# Nanobody mutants against muconolactone delta-isomerase

The target is muconolactone delta-isomerase from Amycolatopsis acidiphila.

Target sequence: MEFLVRQQNNTPPEEREALRPKERARAQELREAGILVKIWRVLGSTDSIALYEAADADALHEALLSLPTARWMKFQVEPLVTHPQEKKT

Starting nanobody, numbered sequentially along the chain: QVQLVESGGGVVQPGRSLRLSCAASGSGSILVRMGWYRQAPGKQRELVASISSRSGKTNYADSVKGRFTISRDNSKNTMYLQMNSLKPEDTAVYYCYAFFEEVDSGGRITLFSYWGQGTQVTVSS

Predicted starting complex, target first:
């Protein structure tokens, strides 16, 4: 199941710098697992938009909470289903 | 605003038990998951246990499986961690966390978390 997630990151600057290597490492782990499919920087901001692939909402929650900066983040989640125009019948 | 109140920490001998509690409160927000992290001095924070509010599914770190049990009391909006057969390696600050969902008038879902201040658990002979 696919989830489009806007990620607001309010991590204090000192904490962000200290956690950057762990954040990058965890993101790479999620990418290699096929959970983090793609991530964009929102132009002119510290926000990101990411496409996640997870079995269900519980699996998504676990992935998001595993991010080192999760305690300072908010996630706007759009669960997605196959659009009728993408279906082959 | 959500507040998390932890209790039940203390000093115990190896092989003994402790029960941690975490009460969560908040207005307009839906609790979707609760759990415990711990951090020992000089070590990275690690997940101990979590429980889904929707499904009741639990998750445990391998180091605590069979010894620790996470549970919820839905009537009190309180989560518990029963810690049995405690070892010196379990010595850490234990942090309660809660993951919440808000749904706005347009149906948009926002997820966010709150964390407690931590409670010390010390296991020493």

All structures and mutation effects here are inferred from computer predictions rather than measured.

## S52T/R108S/L111R

Is the S52T/R108S/L111R mutant predicted to bind more tightly than the starting nanobody? No, predicted binding is weaker. The binder gains a methyl group in CDR2, and its CDR3 arginine effectively moves from position 108 to 111. Neither sequence has a reliable placement on the target, so contacts cannot explain the loss.

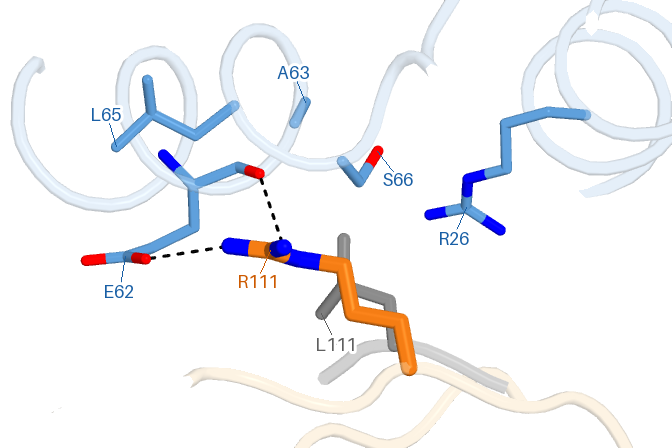
L111R near target Glu62, Leu65 and Ser66, with the parent laid onto the mutant's pose; old side chains are gray, new ones orange and target residues blue. The close-ups each come from a single predicted structure, whose polar contacts are dashed; some don't hold up in repeat predictions, and the text doesn't count them.

## F99R/S113N

Does F99R/S113N make the nanobody a weaker binder in the prediction? Yes, weaker. In CDR3, an aromatic ring gives way to a positive charge and a small hydroxyl to a larger amide. The binding position is uncertain both before and after, so the cause is unclear.

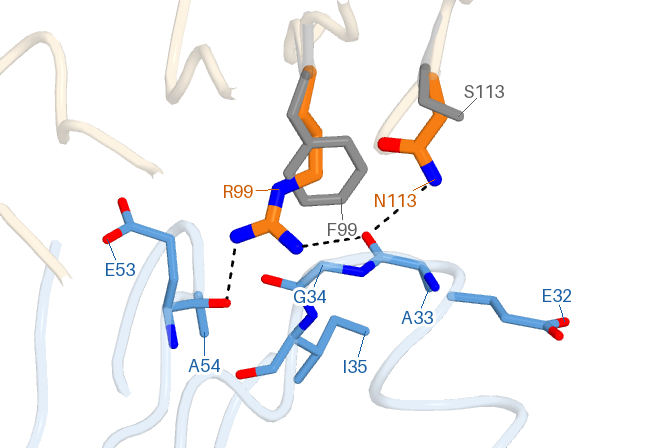
F99R/S113N near target Glu32, Ile35 and Glu53, with the parent laid onto the mutant's pose.

## Y97L/I109A/L111V

What is the net effect of Y97L/I109A/L111V on modelled binding? A net loss. Each mutation shrinks a CDR3 side chain, leaving less surface to bury, but there is no dependable complex in which to check whether that matters.

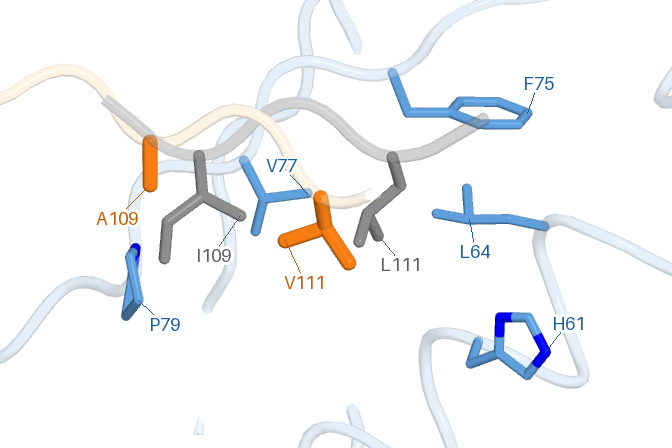
I109A and L111V with target Phe75, Val77 and Pro79.

## I109F/L111R

Is the I109F/L111R mutant expected to bind more tightly than the parent sequence, still the starting nanobody? No, it is expected to bind more weakly. Two aliphatic CDR3 residues become an aromatic and a charged one. Neither model settles on a site, leaving the result unexplained.

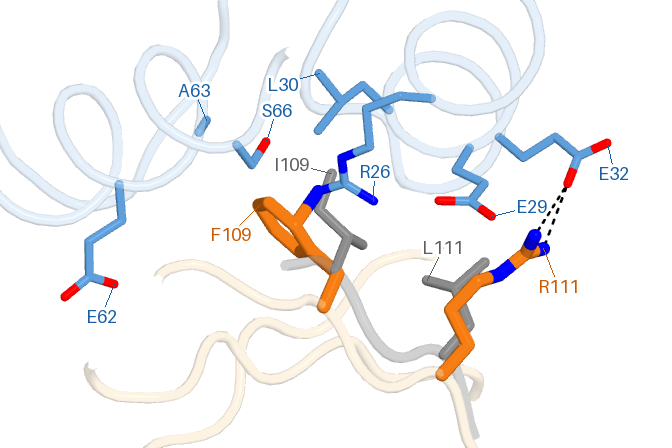
I109F/L111R near target Arg26, Glu29 and Glu62, with the parent laid onto the mutant's pose.

## I30T

Does I30T weaken predicted binding? No, it strengthens it, and this mutant becomes the parent sequence. The nanobody now has a defined position on the target, yet its Thr30, in CDR1, makes no consistent contact there. Threonine keeps isoleucine's branched shape while being smaller and more polar, which may help indirectly through the conformation of the loop.

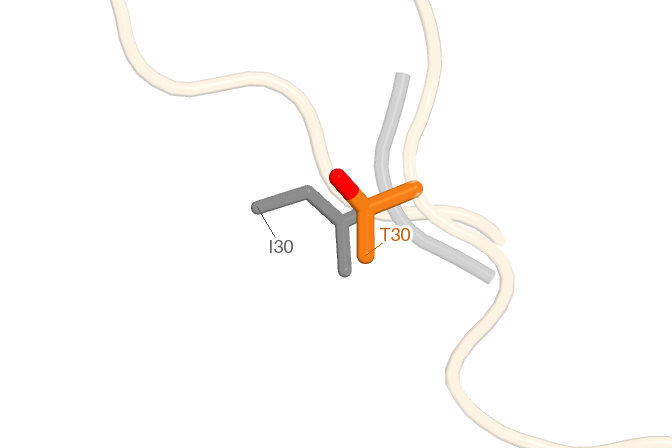
I30T, with no target residue near enough to draw.

## R33I

What does R33I do to computed binding? It causes a large loss. In the parent sequence, Arg33 of CDR1 lies against Asp58 and Glu62 on a target helix and forms salt bridges with both. Isoleucine is short and uncharged, and the mutant has no reliable pose. This acidic patch probably needs a long, positively charged partner.

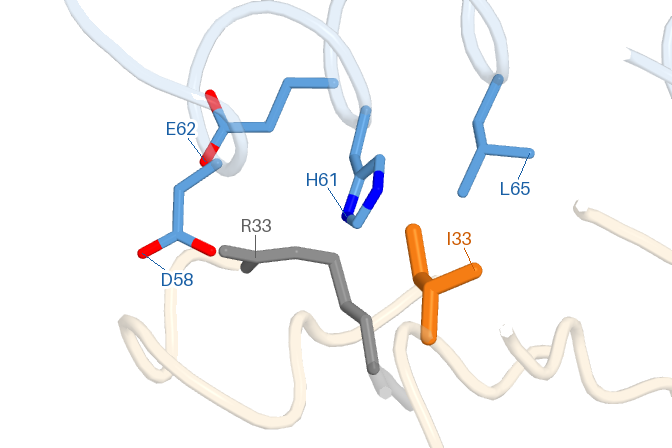
R33I with target Asp58, His61, Glu62 and Leu65.

## S50N/L111F

Is S50N/L111F predicted to bind more tightly than the parent sequence? No, more weakly. The binder's Ser50, in CDR2, hydrogen-bonds to target Glu62. Its Leu111, in CDR3, pairs backbone to backbone with target Phe75 and rests against Phe75 and Val77 on that strand. Both replacements are bulkier, and the placement becomes uncertain. Either could crowd its site, but their effects cannot be separated.

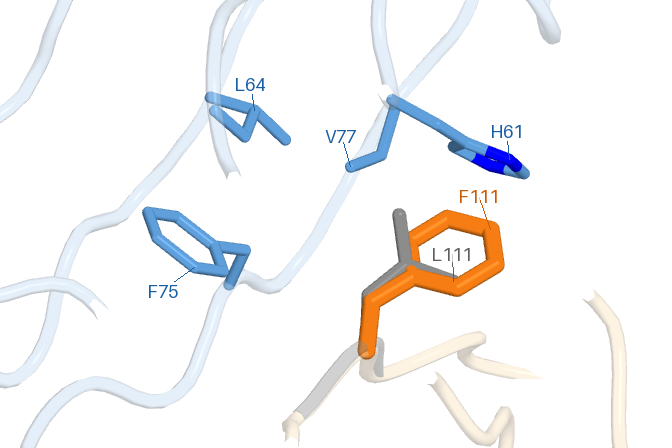
L111F with target His61, Leu64, Phe75 and Val77.

## S29G/F100Y/G106L

Does S29G/F100Y/G106L make this a weaker binder in the model? No, a much stronger one, and all three mutations pass into the parent sequence. None of these positions holds a steady target contact before or after. Gly29 could loosen CDR1, while Tyr100 adds a hydroxyl to CDR3 and Leu106 could restrict that loop's flexibility. A change in loop shape is plausible, but the contacts do not explain the gain or single out a mutation.

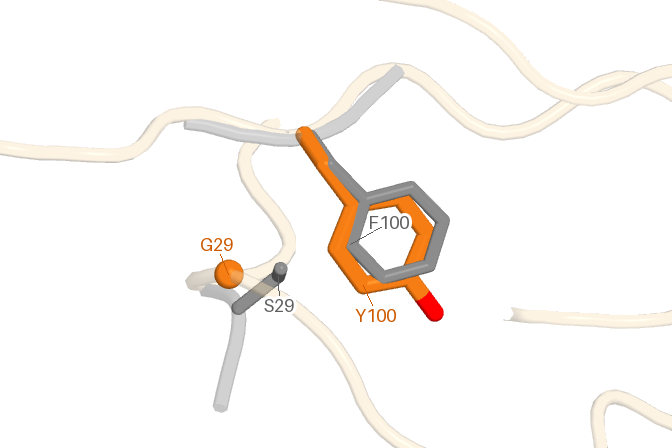
S29G and F100Y, with no target residue within drawing range.

## R108F/I109P

What is the net predicted effect of R108F/I109P? A large loss of binding. In the parent's CDR3, Arg108 only grazes target Gln76, whereas Ile109 forms a backbone hydrogen bond with target Val77. The mutant no longer docks convincingly. Proline lacks an amide hydrogen and constrains the backbone, so it may disrupt the pairing with the target strand, although Phe108 could also contribute.

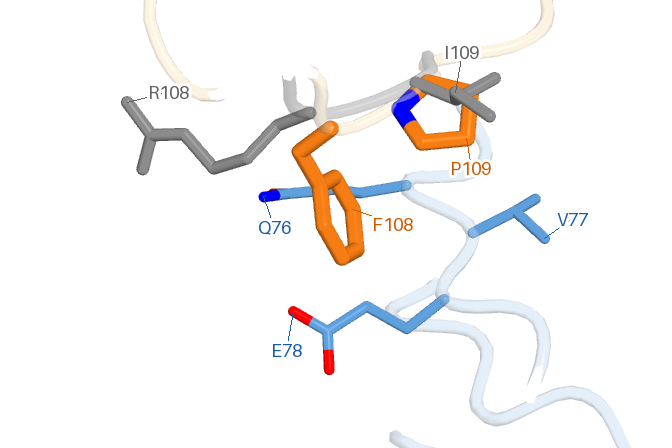
R108F/I109P with target Gln76, Val77 and Glu78, the mutant laid onto the parent's pose.

## G28T/R54A

Is the G28T/R54A mutant modelled as binding more tightly than the parent sequence? Yes, far more tightly, and it becomes the new parent. Neither the old nor the new residues contact the target consistently, so the interface offers no direct explanation. Thr28 may stiffen CDR1, and Ala54 removes a long, charged side chain from CDR2. Either or both could be responsible.

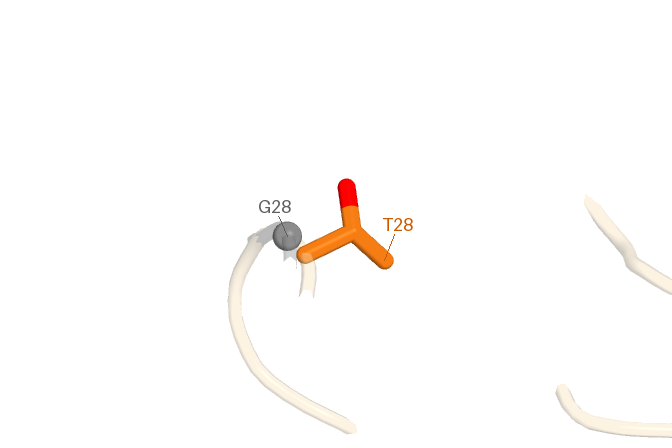
G28T, with no target residue close enough to show.

## S105A/S113A

Does S105A/S113A weaken expected binding? Yes, greatly. Both mutations remove a hydroxyl from CDR3. Position 105 has no lasting target contact in either form, but Ser113 hydrogen-bonds to the backbone of Ala70 in a target loop. Ala113 cannot make that side-chain bond and merely brushes target Leu65 and Arg71. The lost bond is the likelier cause, though the two mutations are not tested apart.

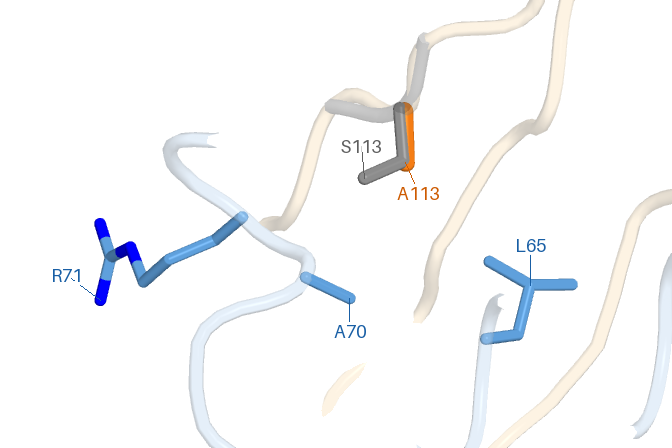
S113A with target Leu65, Ala70 and Arg71.

## S52W

How does modelled binding change with S52W? It falls sharply. Ser52, in CDR2, makes only a glancing contact with target Asp58, and with tryptophan there the complex is no longer well defined. A large ring system may fit poorly beside the acidic patch, or may disturb the loop. A residue that makes little contact does not necessarily have room to grow.

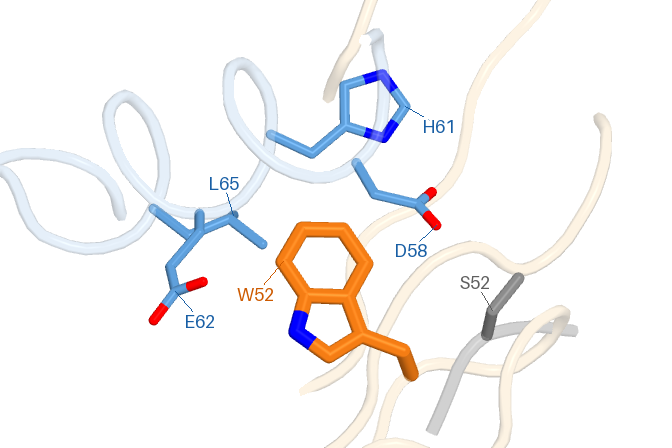
S52W with target Asp58, His61, Glu62 and Leu65.

## F99Y

Does F99Y give tighter predicted binding than the parent sequence? No, predicted binding is far weaker. Phe99 of CDR3 nestles among target His61, Leu64, Leu65 and Phe75, a largely nonpolar site between helix and strand. Tyrosine adds only a hydroxyl, yet the model loses confidence in the pose. The site probably lacks the space or the hydrogen-bonding partner needed to bury a polar group.

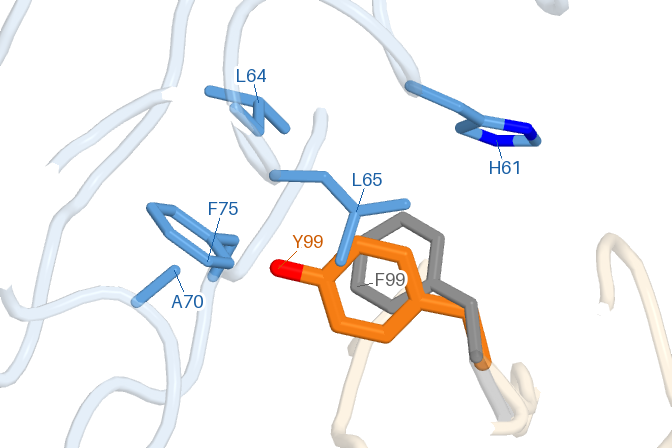
F99Y with target His61, Leu64, Leu65, Ala70 and Phe75.

## R108S/L111V/S113R

Is R108S/L111V/S113R a weaker binder by prediction? Yes, much weaker, with no trustworthy placement. The binder's Arg108 has no steady contact in the current parent, but the other two positions do. Valine has less reach than Leu111 toward target Phe75 and Val77, and arginine is much larger than Ser113, which bonds to the backbone of target Ala70. A charge at 113 would also sit near target Arg71. Any of these could contribute.

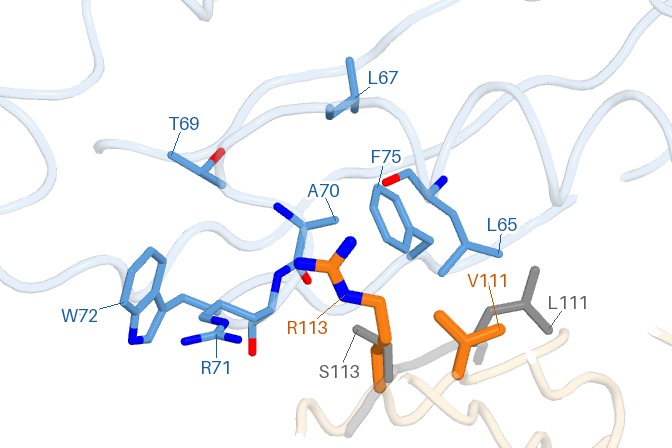
L111V and S113R with target Leu65, Ala70, Arg71 and Phe75, the mutant laid onto the parent's pose.

## L111T

What is the net effect of L111T on computed binding? A large loss, and the pose becomes unreliable. Threonine could in principle keep the backbone bond to target Phe75, but it is shorter and more polar than leucine and would cover Phe75 and Val77 poorly. This single mutation suggests that the side chain's nonpolar fit matters. The losses in mutants carrying arginine, valine or phenylalanine here agree, although those all have other changes.

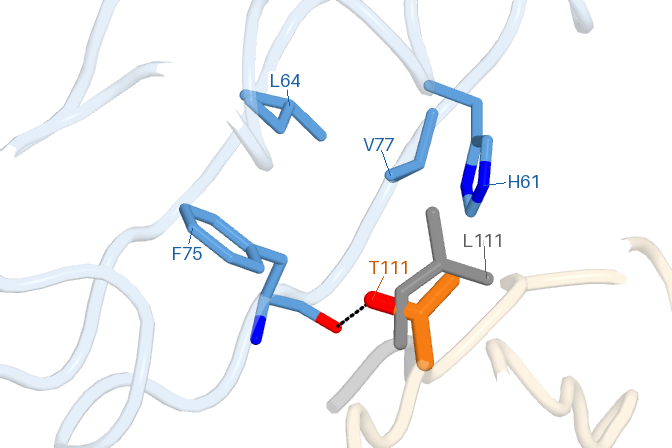
L111T with target His61, Leu64, Phe75 and Val77.

## R33K/L111T

Is R33K/L111T expected to bind more tightly than the parent sequence? No, far more weakly, and its position on the target is uncertain. Lysine keeps the charge of the binder's Arg33 but lacks the broad guanidinium group that suits bridging target Asp58 and Glu62. However, L111T alone already causes a large loss, so this shows only that Lys33 does not rescue it.

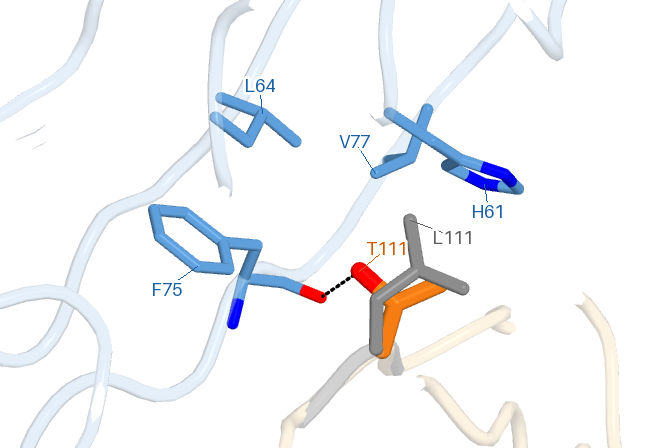
L111T in the double mutant, with target His61, Leu64, Phe75 and Val77.

## Y97G/R108F

Does Y97G/R108F reduce predicted binding? Yes, severely, and no clear binding mode remains. Tyr97, at the base of CDR3, lies against target Leu65, while the binder's Arg108 has no regular partner. Glycine removes the ring that covers Leu65 and may also destabilize the base of the loop. That seems the likelier explanation, but an effect of Phe108 cannot be excluded.

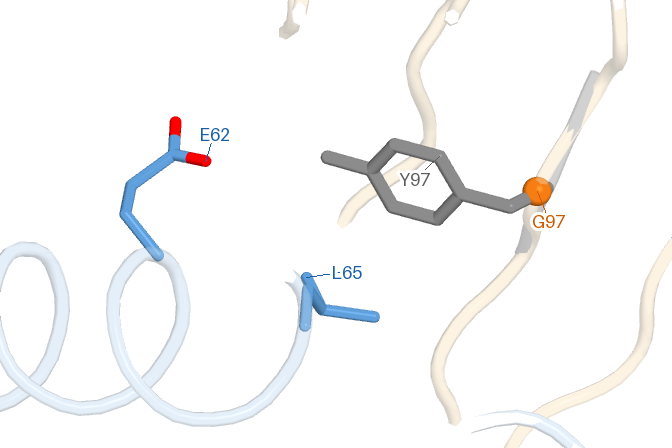
Y97G with target Glu62 and Leu65, the mutant laid onto the parent's pose.

## I109Q

What happens to modelled binding with I109Q? It drops steeply. Gln109 keeps the backbone hydrogen bond that Ile109 makes with target Val77. The binder even gains contacts elsewhere: Ser55 hydrogen-bonds to target Asp58, Lys57 forms a salt bridge with target Asp56, and Arg108 leans on target Gln76. These contacts do not account for the loss. Isoleucine's branched side chain favors an extended backbone, so it may support the strand pairing better than glutamine does.

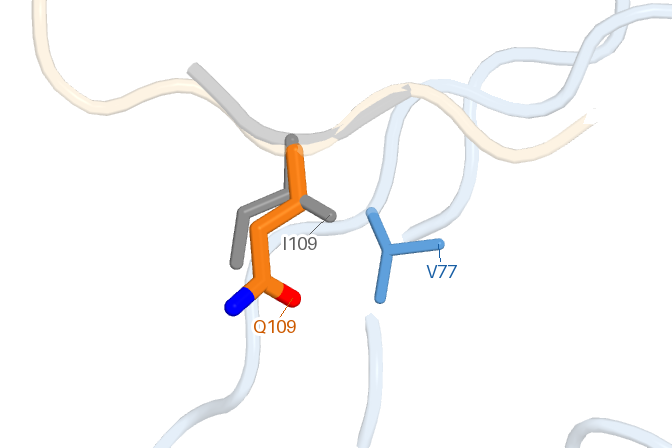
I109Q with target Val77.

## R33K/I109L/S113T

Does R33K/I109L/S113T bind more tightly than the parent sequence in the prediction? No, far more weakly, with no dependable pose. Each mutation is conservative, but each alters a residue that holds the target. Lys33 changes the group facing target Asp58 and Glu62, Leu109 moves the side-chain branch at the position paired with target Val77, and Thr113 adds a methyl beside the hydroxyl that bonds to target Ala70. At least one of these sites seems sensitive to exact shape.

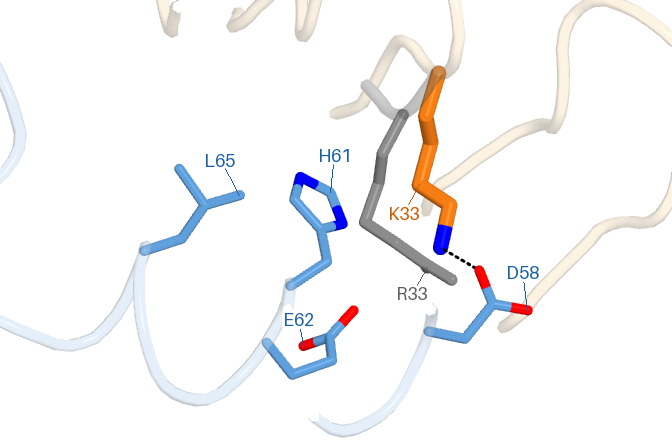
R33K with target Asp58, His61, Glu62 and Leu65.

## The resulting nanobody

The best design carries G28T/S29G/I30T/R54A/F100Y/G106L. It is predicted to bind far better than the starting nanobody, with a confidently modelled interface.

Its sequence is: QVQLVESGGGVVQPGRSLRLSCAASGSTGTLVRMGWYRQAPGKQRELVASISSASGKTNYADSVKGRFTISRDNSKNTMYLQMNSLKPEDTAVYYCYAFYEEVDSLGRITLFSYWGQGTQVTVSS

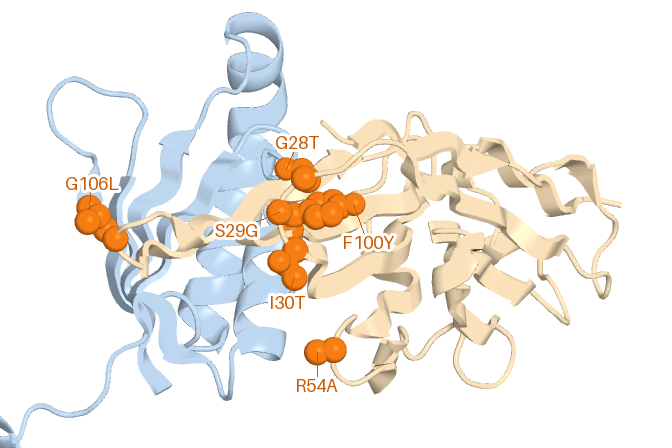
The whole final complex, with the target pale blue, the binder pale orange and the side chains that differ from the start as orange spheres.

## What this target wants from a binder

On the acidic face of the target helix, the predictions favor a long cationic side chain and small polar neighbors. The binder's Arg33 bridges target Asp58 and Glu62, while its Ser50 and Asn59 hydrogen-bond to Glu62. Isoleucine at 33 and tryptophan at 52 are strongly disfavored.

Beside this, they favor nonpolar cover. The binder's Phe99, without an added hydroxyl, fits among target His61, Leu64, Leu65 and Phe75. Its Tyr97 lies on Leu65 and its Val32 on His61.

Along the target strand, they favor an extended CDR3, with Ile109 and Leu111 pairing with the backbones of target Val77 and Phe75 and Thr110 resting on target Lys74. Polar replacements such as Gln109 and Thr111 are best avoided, as, probably, is proline. At the neighboring target loop, the small hydroxyl of the binder's Ser113 appears well suited to the backbone of Ala70. The framework helps too, with Arg45 bonding to the backbones of target Leu65 and Leu67 and Trp115 lying against target Arg71.

All the retained mutations lie at positions with no steady target contact. The predictions therefore favor preserving the contact residues and seeking gains in the surrounding loops.